Side-chain swaps in a minibinder against a bacterial ABC transporter ATP-binding protein

The target was the ATP-binding protein of a bacterial ABC transporter, possibly a single domain of it. The site lay across neighbouring helices rich in aromatic residues, together with an adjoining strand and loops.

Target sequence: MEQIIECNNLTHYYGKRLIYKNLSFTVPKGRILGLLGKNGTGKTTTINILSGYLKPRSGECRIFGQEIQTMAPALRRNIGLLIEGHVQYQFMTITEIEKFYAAFYPGQWKKEAYYELMNKLKVAPGQRISRMSCGQRSQVALGLILAQNPELLVLDDFSLGLDPGYRRLFVDYLRDYARDR

Starting binder, 74 residues: QPPRPFRRHPFDDPDDIDVTEYDDGSVNITDPNGNIYRLNRDNIRPLERRRDPRESRELLRLAFFLFRRFLFFR

Modelled complex:
């Protein structure tokens, strides 16, 4: 059993501003990496490094045993990202966004997981996402991530605006998902 | 036989993406750092059929922001 994330001695700056120096951490298989905190604490930087968008000033990261900067693009589909505020076209319905996402995940997409969650939210298939609450949109985002069937899930402040019932469902599902991985 | 450019979207923000559509339906997206990402329009075509051009550009921007981590070329 090996680590799914292994980052060693990460150092990064924006200009002269140090974000972190010699940051090392690991995440074992079957865990969820939750990134919490306010802006400016290195959260966005860590997400961008793990996504392969940002090369750190020094240090290295491996995911799935492979260095992120050289990881094959197909393998990156196994990383699920739930990031605050990135979601939702104004004109898409919950059905349309599911079809949009599915087109990028051939062979691995689990649409039943998406619609099972949408059914628990009691949201009609024709409902426009732009007319949903922030909590409902977060659940749509969760459904889209679960349908990706990722091996690794990276979370950014998953406590967004969820009412208690949806929050419990969200937490319980993530716990069971992580246990089965 | 490389596809010819069919339409080029206007670049009105230097921090924005630059989109070039080709007549075979493929799309190149260039980010502000010069990295190029390739998208097959079949990924968005079902949603484009009843959309105006502004919504089509928003679909391409959304695809870039959501999926660029595995759309890299080179």
């Amino acid at each position: 059993m090996e680590q799914i994330i292994e980052c060693n001695n990460l150092t990064h700056y924006y200009g002269k501003r140090l974000i972190y120096k010699n940051l090392s951490f690991t995440v074992p298989k079957g865990r969820i990496l939750g990134l919490l905190g306010k802006n400016g604490t290195g959260k966005t930087t860590t997400i961008n490094i793990l996504s392969g968008y940002l090369k750190p000033r020094s240090g290295e990261c491996r995911i799935f045993g492979q260095e992120i900067q050289t990881m094959a693009p197909a393998l990156r589909r196994n990383i699920g990202l739930l990031i605050e505020g990135h979601v939702q076209y104004q004109f898409m319905t919950i059905t349309e966004i599911e079809k949009f996402y599915a087109a990028f995940y051939p062979g691995q997409w689990k649409k039943e997981a998406y619609y099972e969650l949408m059914n628990k939210l009691k949201v009609a298939p024709g409902q426009r996402i732009s007319r949903m609450s922030c909590g409902q949109r977060s659940q749509v985002a969760l459904g889209l991530i679960l349908a990706q069937n990722p091996e690794l899930l990276v979370l950014d402040d998953f406590s967004l605006g969820l009412d208690p019932g949806y929050r419990r469902l969200f937490v319980d599902y993530l716990r069971d998902y992580a246990r089965d991985r | 036989q490389p596809p010819r450019p069919f339409r080029r979207h206007p670049f009105d923000d230097p921090d924005d993406i630059d989109v070039t559509e080709y007549d075979d339906g493929s799309v190149n997206i260039t980010d502000p750092n010069g990295n190029i990402y390739r998208l097959n329009r079949d990924n968005i075509r079902p949603l484009e059929r009843r959309r105006d051009p502004r919504e089509s550009r928003e679909l391409l921007r959304l695809a870039f922001f959501l999926f660029r981590r595995f759309l890299f070329f080179r």

All structures and effects on binding described here came from a prediction model, and none was measured in a laboratory. Each candidate was compared with the template, meaning the best design up to that point. Swaps always name binder residues.

The first candidate was L47->W + L59->F + L60->T. L47, in the binder's first helix, lay against target M92, E96 and F100. In the second helix, L59 met target F91 and F100, while L60 had no steady partner. According to the prediction, the candidate was much worse at holding the target. No reliable pose emerged, and the larger rings may have crowded target F100.

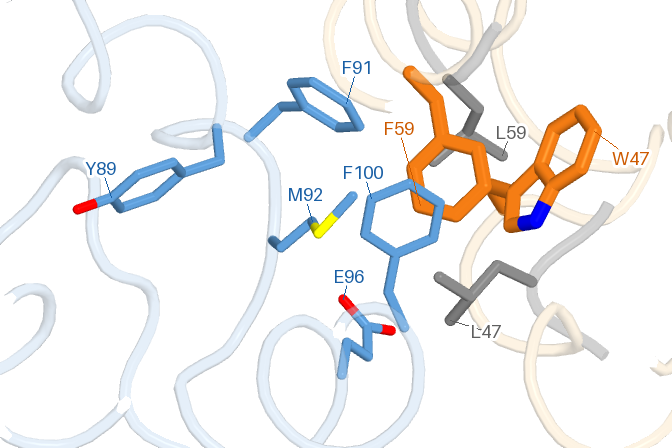
L59->F and L47->W near target F91, M92, E96 and F100, with old side chains gray, new ones orange and target residues blue. Each close-up shows one of several predicted models, with close polar atoms joined by dashes; some don't hold up in repeat predictions, and the text doesn't count them.

Next came L39->E + L47->A + F67->Y. Besides trimming L47, this altered strand residue L39, which touched target F104, and second-helix F67, which sat among target F100, Y101, F104 and Y105. The bottom line was far poorer predicted binding. The model could not place the binder, perhaps because every swap made a nonpolar contact smaller or more polar.

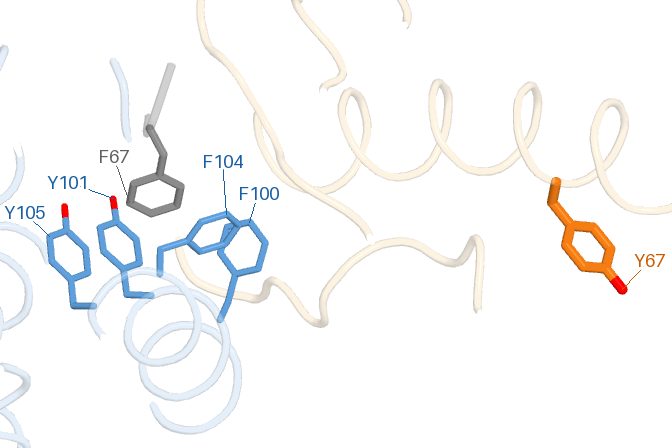
F67->Y, laid onto the template's pose, with target F100, Y101, F104 and Y105.

L62->Y + R68->L + R69->W altered the second helix. L62 met target Y89 and F100, and R68 met target Y53. R69 touched target Y53 and L81 and hydrogen-bonded to target R76, I79 and Y105. With these swaps in the sequence, expected affinity was much lower. The pose was uncertain, though tryptophan seemed unlikely to reproduce arginine's bonding.

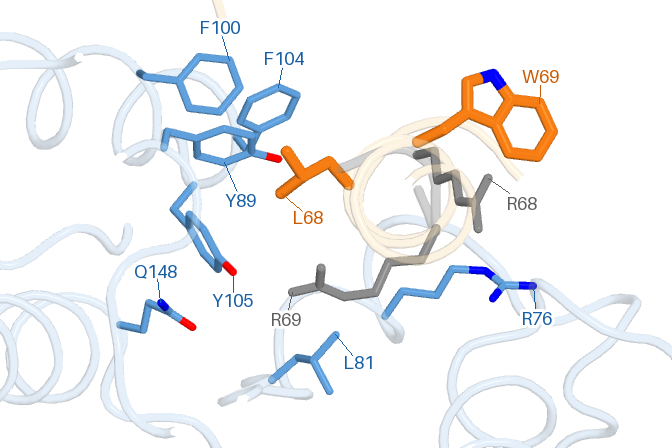
R69->W and R68->L with target R76, L81, F104 and Y105.

L60->M + F67->Y paired a position lacking steady contact with the ring in the target's aromatic cluster. The prediction made this candidate worse at holding the target. No dependable pose formed; possibly the added hydroxyl found neither room nor a partner.

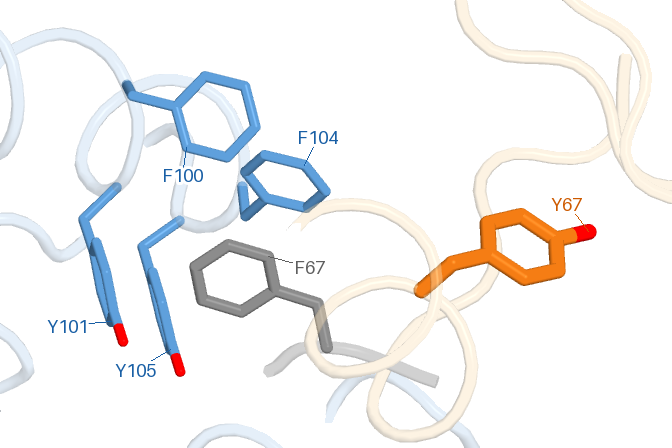
F67->Y beside target F100, Y101, F104 and Y105.

L60->F + F67->Y + R68->E revisited those positions and reversed the charge next to target Y53. The verdict was far poorer modelled binding, again with no settled pose. Tyrosine at 67 was a recurring suspect, but was never tested alone.

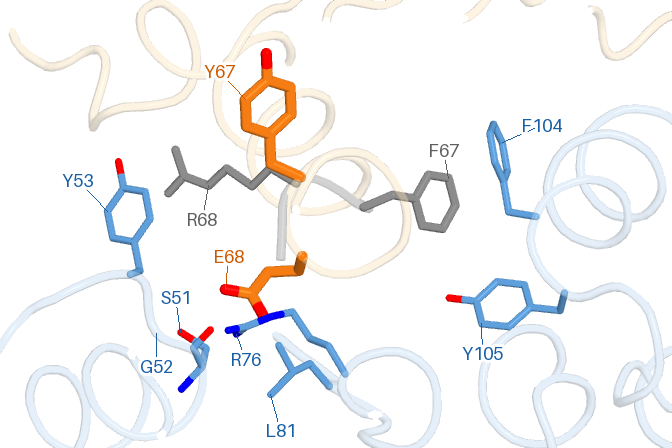
F67->Y and R68->E near target Y53, R76, F104 and Y105.

R68->Y + F70->L changed the neighbour of target Y53 and the second helix's last ring, which touched target P73, R76, R77, F104 and Y105. Once both were in, predicted affinity was much lower. Without a trustworthy pose, the loss could not be assigned to either.

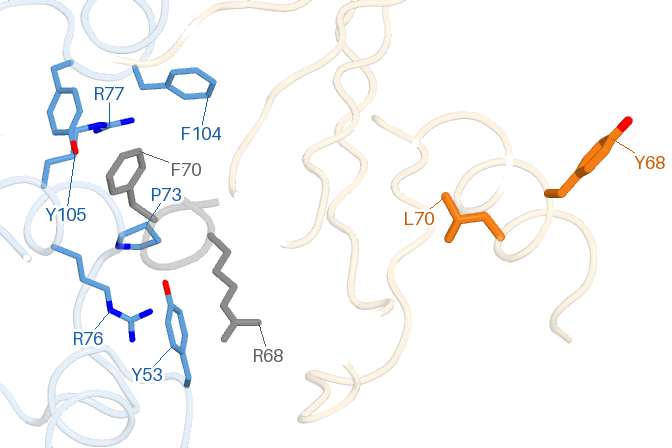
F70->L and R68->Y, laid onto the template's pose, with target Y53, P73, R76 and R77.

In R51->E + E58->Q + R69->F, loop residue R51 had no steady partner, second-helix E58 grazed target F91, and R69 supplied the hydrogen bonds described above. By the model's account, the binder became worse at holding the target. Its placement was unresolved, although phenylalanine necessarily gave up side-chain hydrogen bonding.

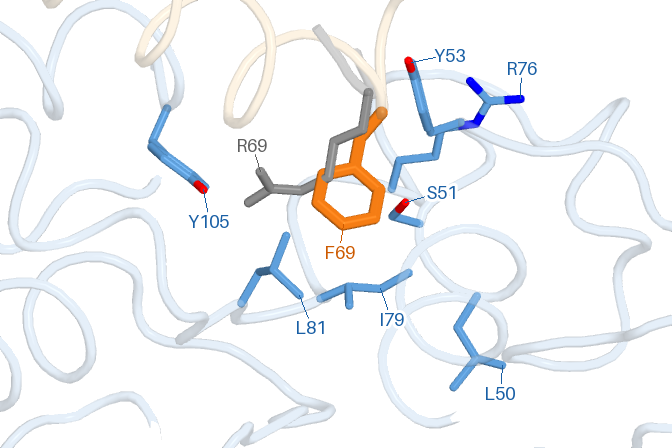
R69->F among target S51, Y53, R76, I79 and L81.

E55->Q + E58->I + F72->K changed peripheral residues. Both glutamates brushed target F91, and F72, in the tail, brushed target P73 and R76. The result was far poorer computed binding. No firm pose was found, and such light contacts did not explain so large a loss.

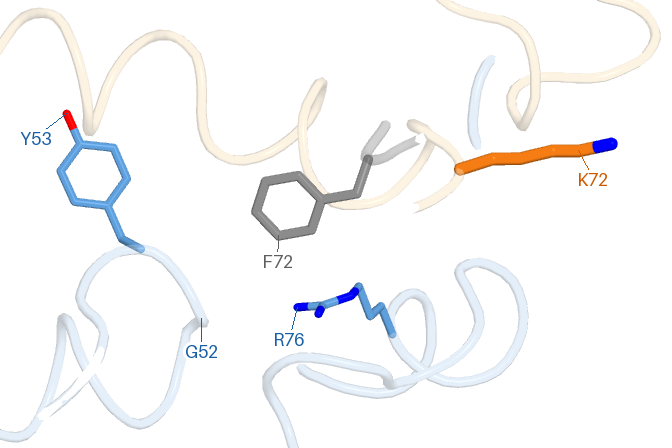
F72->K near target G52, Y53 and R76.

N43->M + I44->V + F67->A involved both helices. N43 hydrogen-bonded to the backbone of target A103 and touched target F104, I44 met target F100, and F67 lay in the aromatic cluster. With these in place, predicted affinity was higher, and the candidate became the template.

The pose shifted. M43 lay against target A103 and F104, V44 lost steady contact, and A67 only skimmed target F104. Binder P46 reached target F100, and binder L66 added target F100 and F104. Binder L47 left target E96 and F100, and R69 lost its backbone bond to target R76. Removing the bulky ring may have let the helices reseat, though no swap could be credited individually.

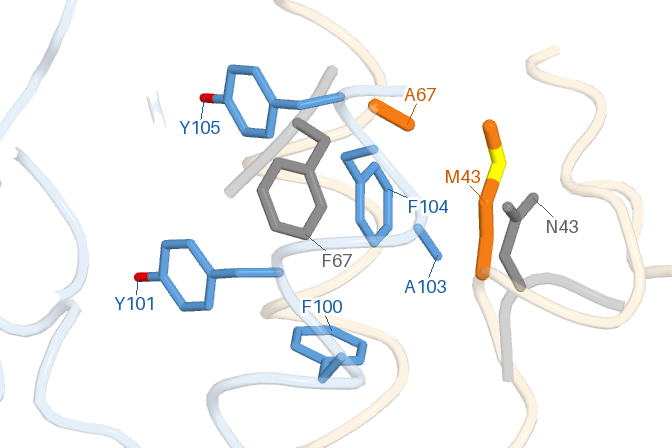
N43->M and F67->A with target F100, Y101, A103, F104 and Y105.

A67->L + F70->W enlarged the alanine beside target F104 and the ring that now touched target R77 and F104. According to the prediction, this left the binder much worse at holding the target. No credible pose remained, consistent with too much bulk at this end of the helix.

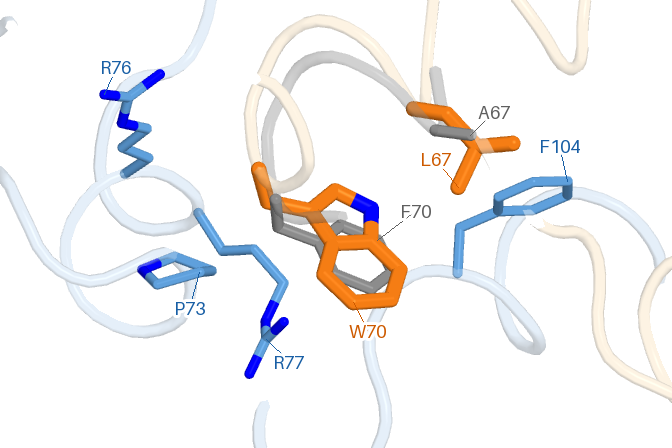
F70->W and A67->L near target P73, R76, R77 and F104.

R50->L + L66->I followed. R50, in the loop between the helices, touched target F91 and formed a salt bridge with target E96, while L66 lay against target F100, Y101 and F104. The bottom line was improved predicted binding, and both swaps entered the template. L50 kept target F91 without the bridge, I66 kept the same aromatic partners, and binder R68 lost a hydrogen bond to target Y53. The contacts did not explain the gain, though a closer nonpolar fit was plausible.

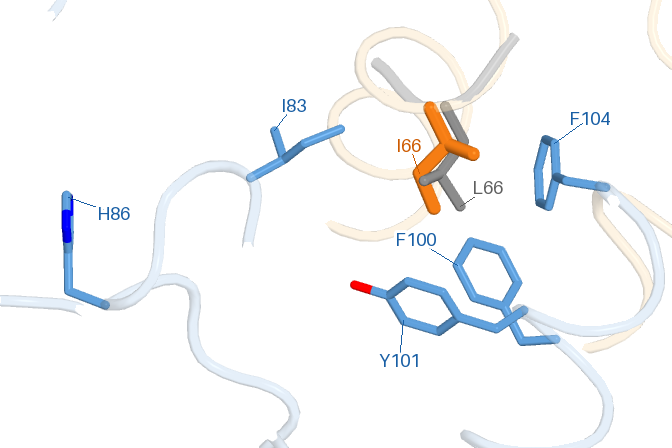
L66->I against target F100, Y101 and F104.

In M43->R + F70->L + F72->L, M43 had rested on target F104, F70 had met target R77 and Y105, and F72 had grazed target Q69 and R76. Once these were in the sequence, expected affinity was much lower. The binder had no convincing placement; a charge at 43 may have suited its nonpolar surroundings poorly.

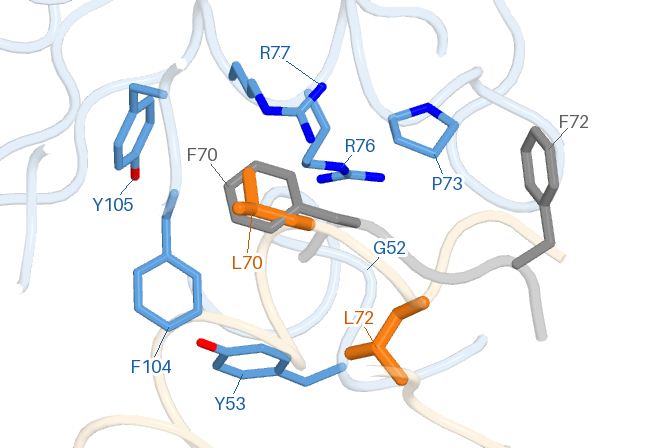
F70->L and F72->L near target P73, R76, R77 and Y105.

D12->N + M43->I combined a loop residue lacking steady contact with the methionine on target F104. The model judged the binder much worse at holding the target and gave no reliable pose. Isoleucine is shorter and branches near the backbone, so it may have lacked methionine's reach.

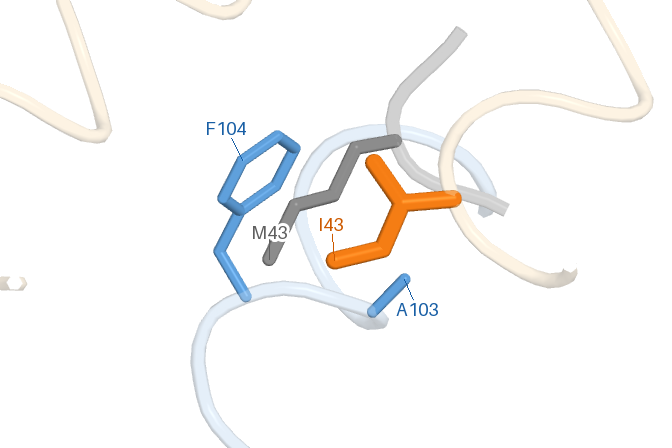
M43->I beside target A103 and F104.

F70->L + L71->Q + F72->L returned to the rings near target R77 and R76 and included tail residue L71, which had no steady partner. The verdict was improved modelled binding, and this became the template. L70 touched target R76, R77 and Y105, and L72 met target P73 and F104. Q71 lay along target R76 and hydrogen-bonded to it, while binder R69 bonded to that residue's backbone.

The same leucines had fared badly alongside M43->R. That contrast suggested that keeping M43, adding Q71, or both made the difference.

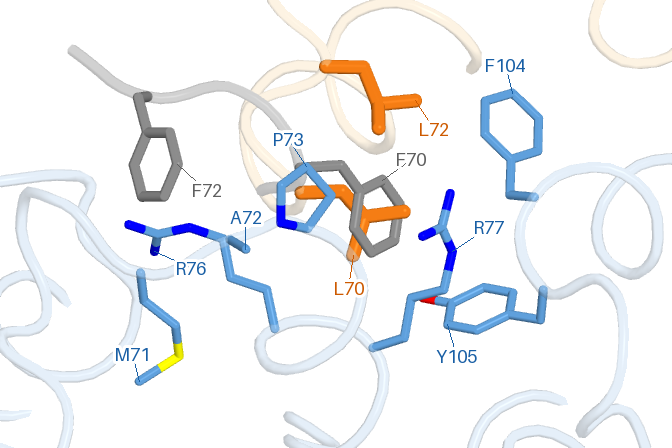
F70->L and F72->L with target P73, R76, R77, F104 and Y105.

In E58->R + R69->F, E58 had rested on target F91, and R69 had touched target L81 and bonded to the backbones of target R76 and I79. With both swaps present, computed affinity was lower. R58 only brushed target Q88 and F91, and binder L72 left target P73. F69 met target S51, I79 and L81 and bonded through its own backbone to target R76, but lost the bond to target I79. Its packing apparently could not offset these losses.

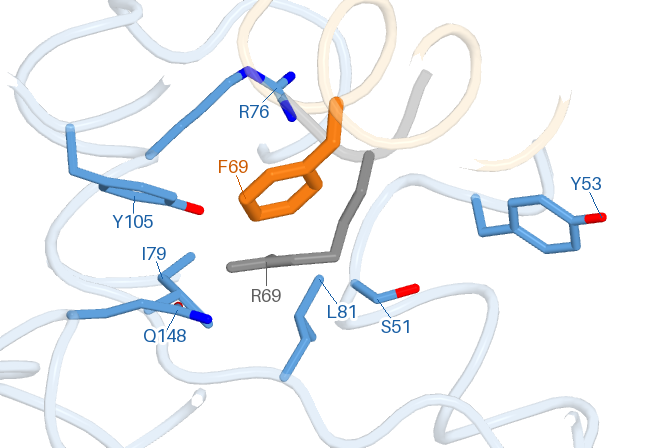
R69->F with target S51, R76, I79 and L81.

M43->I + R69->F changed the same arginine and the methionine now spanning target A103 and F104. According to the prediction, the binder was much worse at holding the target. I43 kept only target F104, and F69 sat as before. Binder L59 and F65 gained target M92 and I83 respectively. However, binder R49 lost its salt bridge with target E96, I66 left target F100, and Q71 lost its bond to target R76, suggesting a disturbance across the interface.

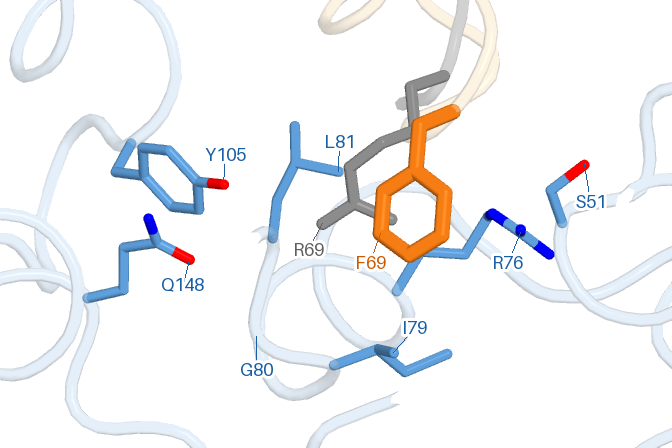
R69->F near target S51, R76, I79, L81 and Y105.

Q1->S + M43->I + R69->F repeated that pair and altered the N-terminus, which had no steady contact. The bottom line was far poorer predicted binding. S1 stayed unengaged, F69 found the same partners, and I43 merely skimmed target F100 and A103. Binder L39 left target F104, and I66 and Q71 suffered the same losses, again pointing to the shared pair.

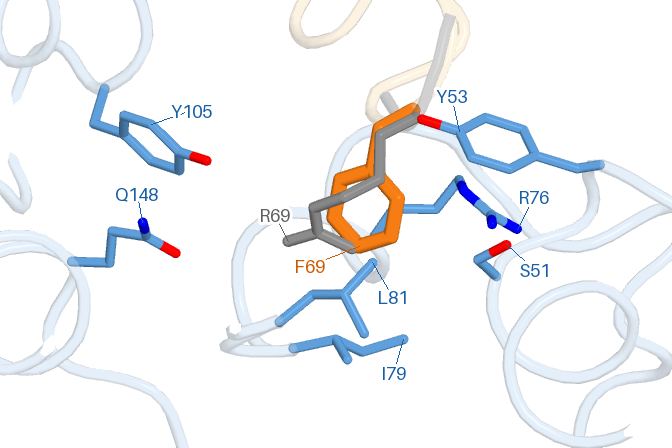
R69->F beside target S51, Y53, R76, I79 and L81.

M43->I + R51->E + E58->R changed the residue on target A103 and F104, a loop residue without a partner, and the residue on target F91. Once these were in, expected affinity was much lower. I43 retained only target F104, E51 stayed unengaged, and R58 grazed target V87, Q88 and F91. Binder L59 gained target M92 and L62 gained target I83 and Q88, but L39 left target F104 and R69 lost its bond to the target R76 backbone. Every candidate carrying I43 had fallen sharply, implicating it without isolating it.

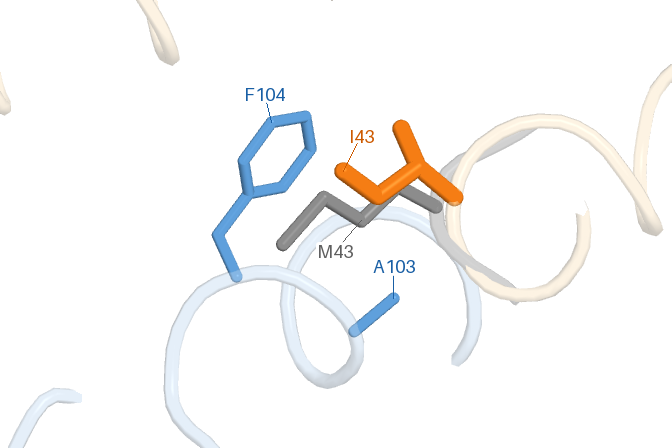
M43->I next to target A103 and F104.

The best design carried N43->M + I44->V + R50->L + L66->I + F67->A + F70->L + L71->Q + F72->L. Its interface was confidently modelled, and its predicted binding was far better than the starting binder's.

Final sequence: QPPRPFRRHPFDDPDDIDVTEYDDGSVNITDPNGNIYRLNRDMVRPLERLRDPRESRELLRLAFFIARRLQLFR

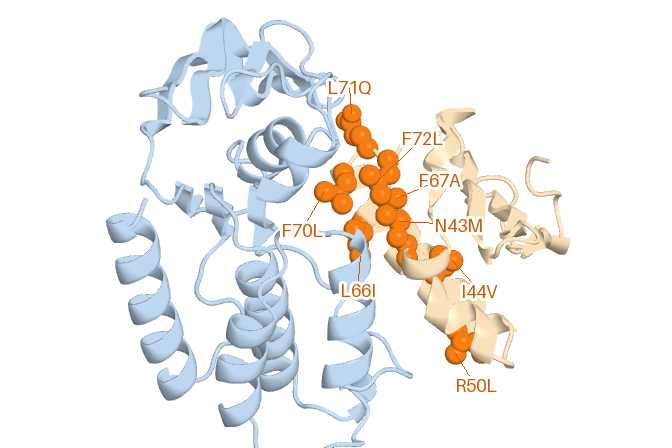
The final complex, with the target pale blue, the binder pale orange and side chains that differ from the start as orange spheres.

The predictions favored mostly aliphatic side chains against the target's aromatic surface. Binder P46, L59, L62, A63 and I66 covered target F100, with L62 also meeting target Y89 and I66 target Y101 and F104. Binder L39 and a long, flexible M43 lay on target F104, while L50, E55, E58 and L59 surrounded target F91. A small residue at binder 67 and leucines at 70 and 72 accompanied gains. Polar contacts were favored at the edges, with binder R49 pairing with target E96, R69 bonding to the target backbone at R76 and I79, and Q71 bonding to target R76.

The predictions disfavored candidates with isoleucine or arginine at binder 43, tyrosine or leucine at 67, an aromatic ring at 69, tryptophan at 70, or a replacement for E58. Every swap was tested in company, so these preferences remained inferences from combinations.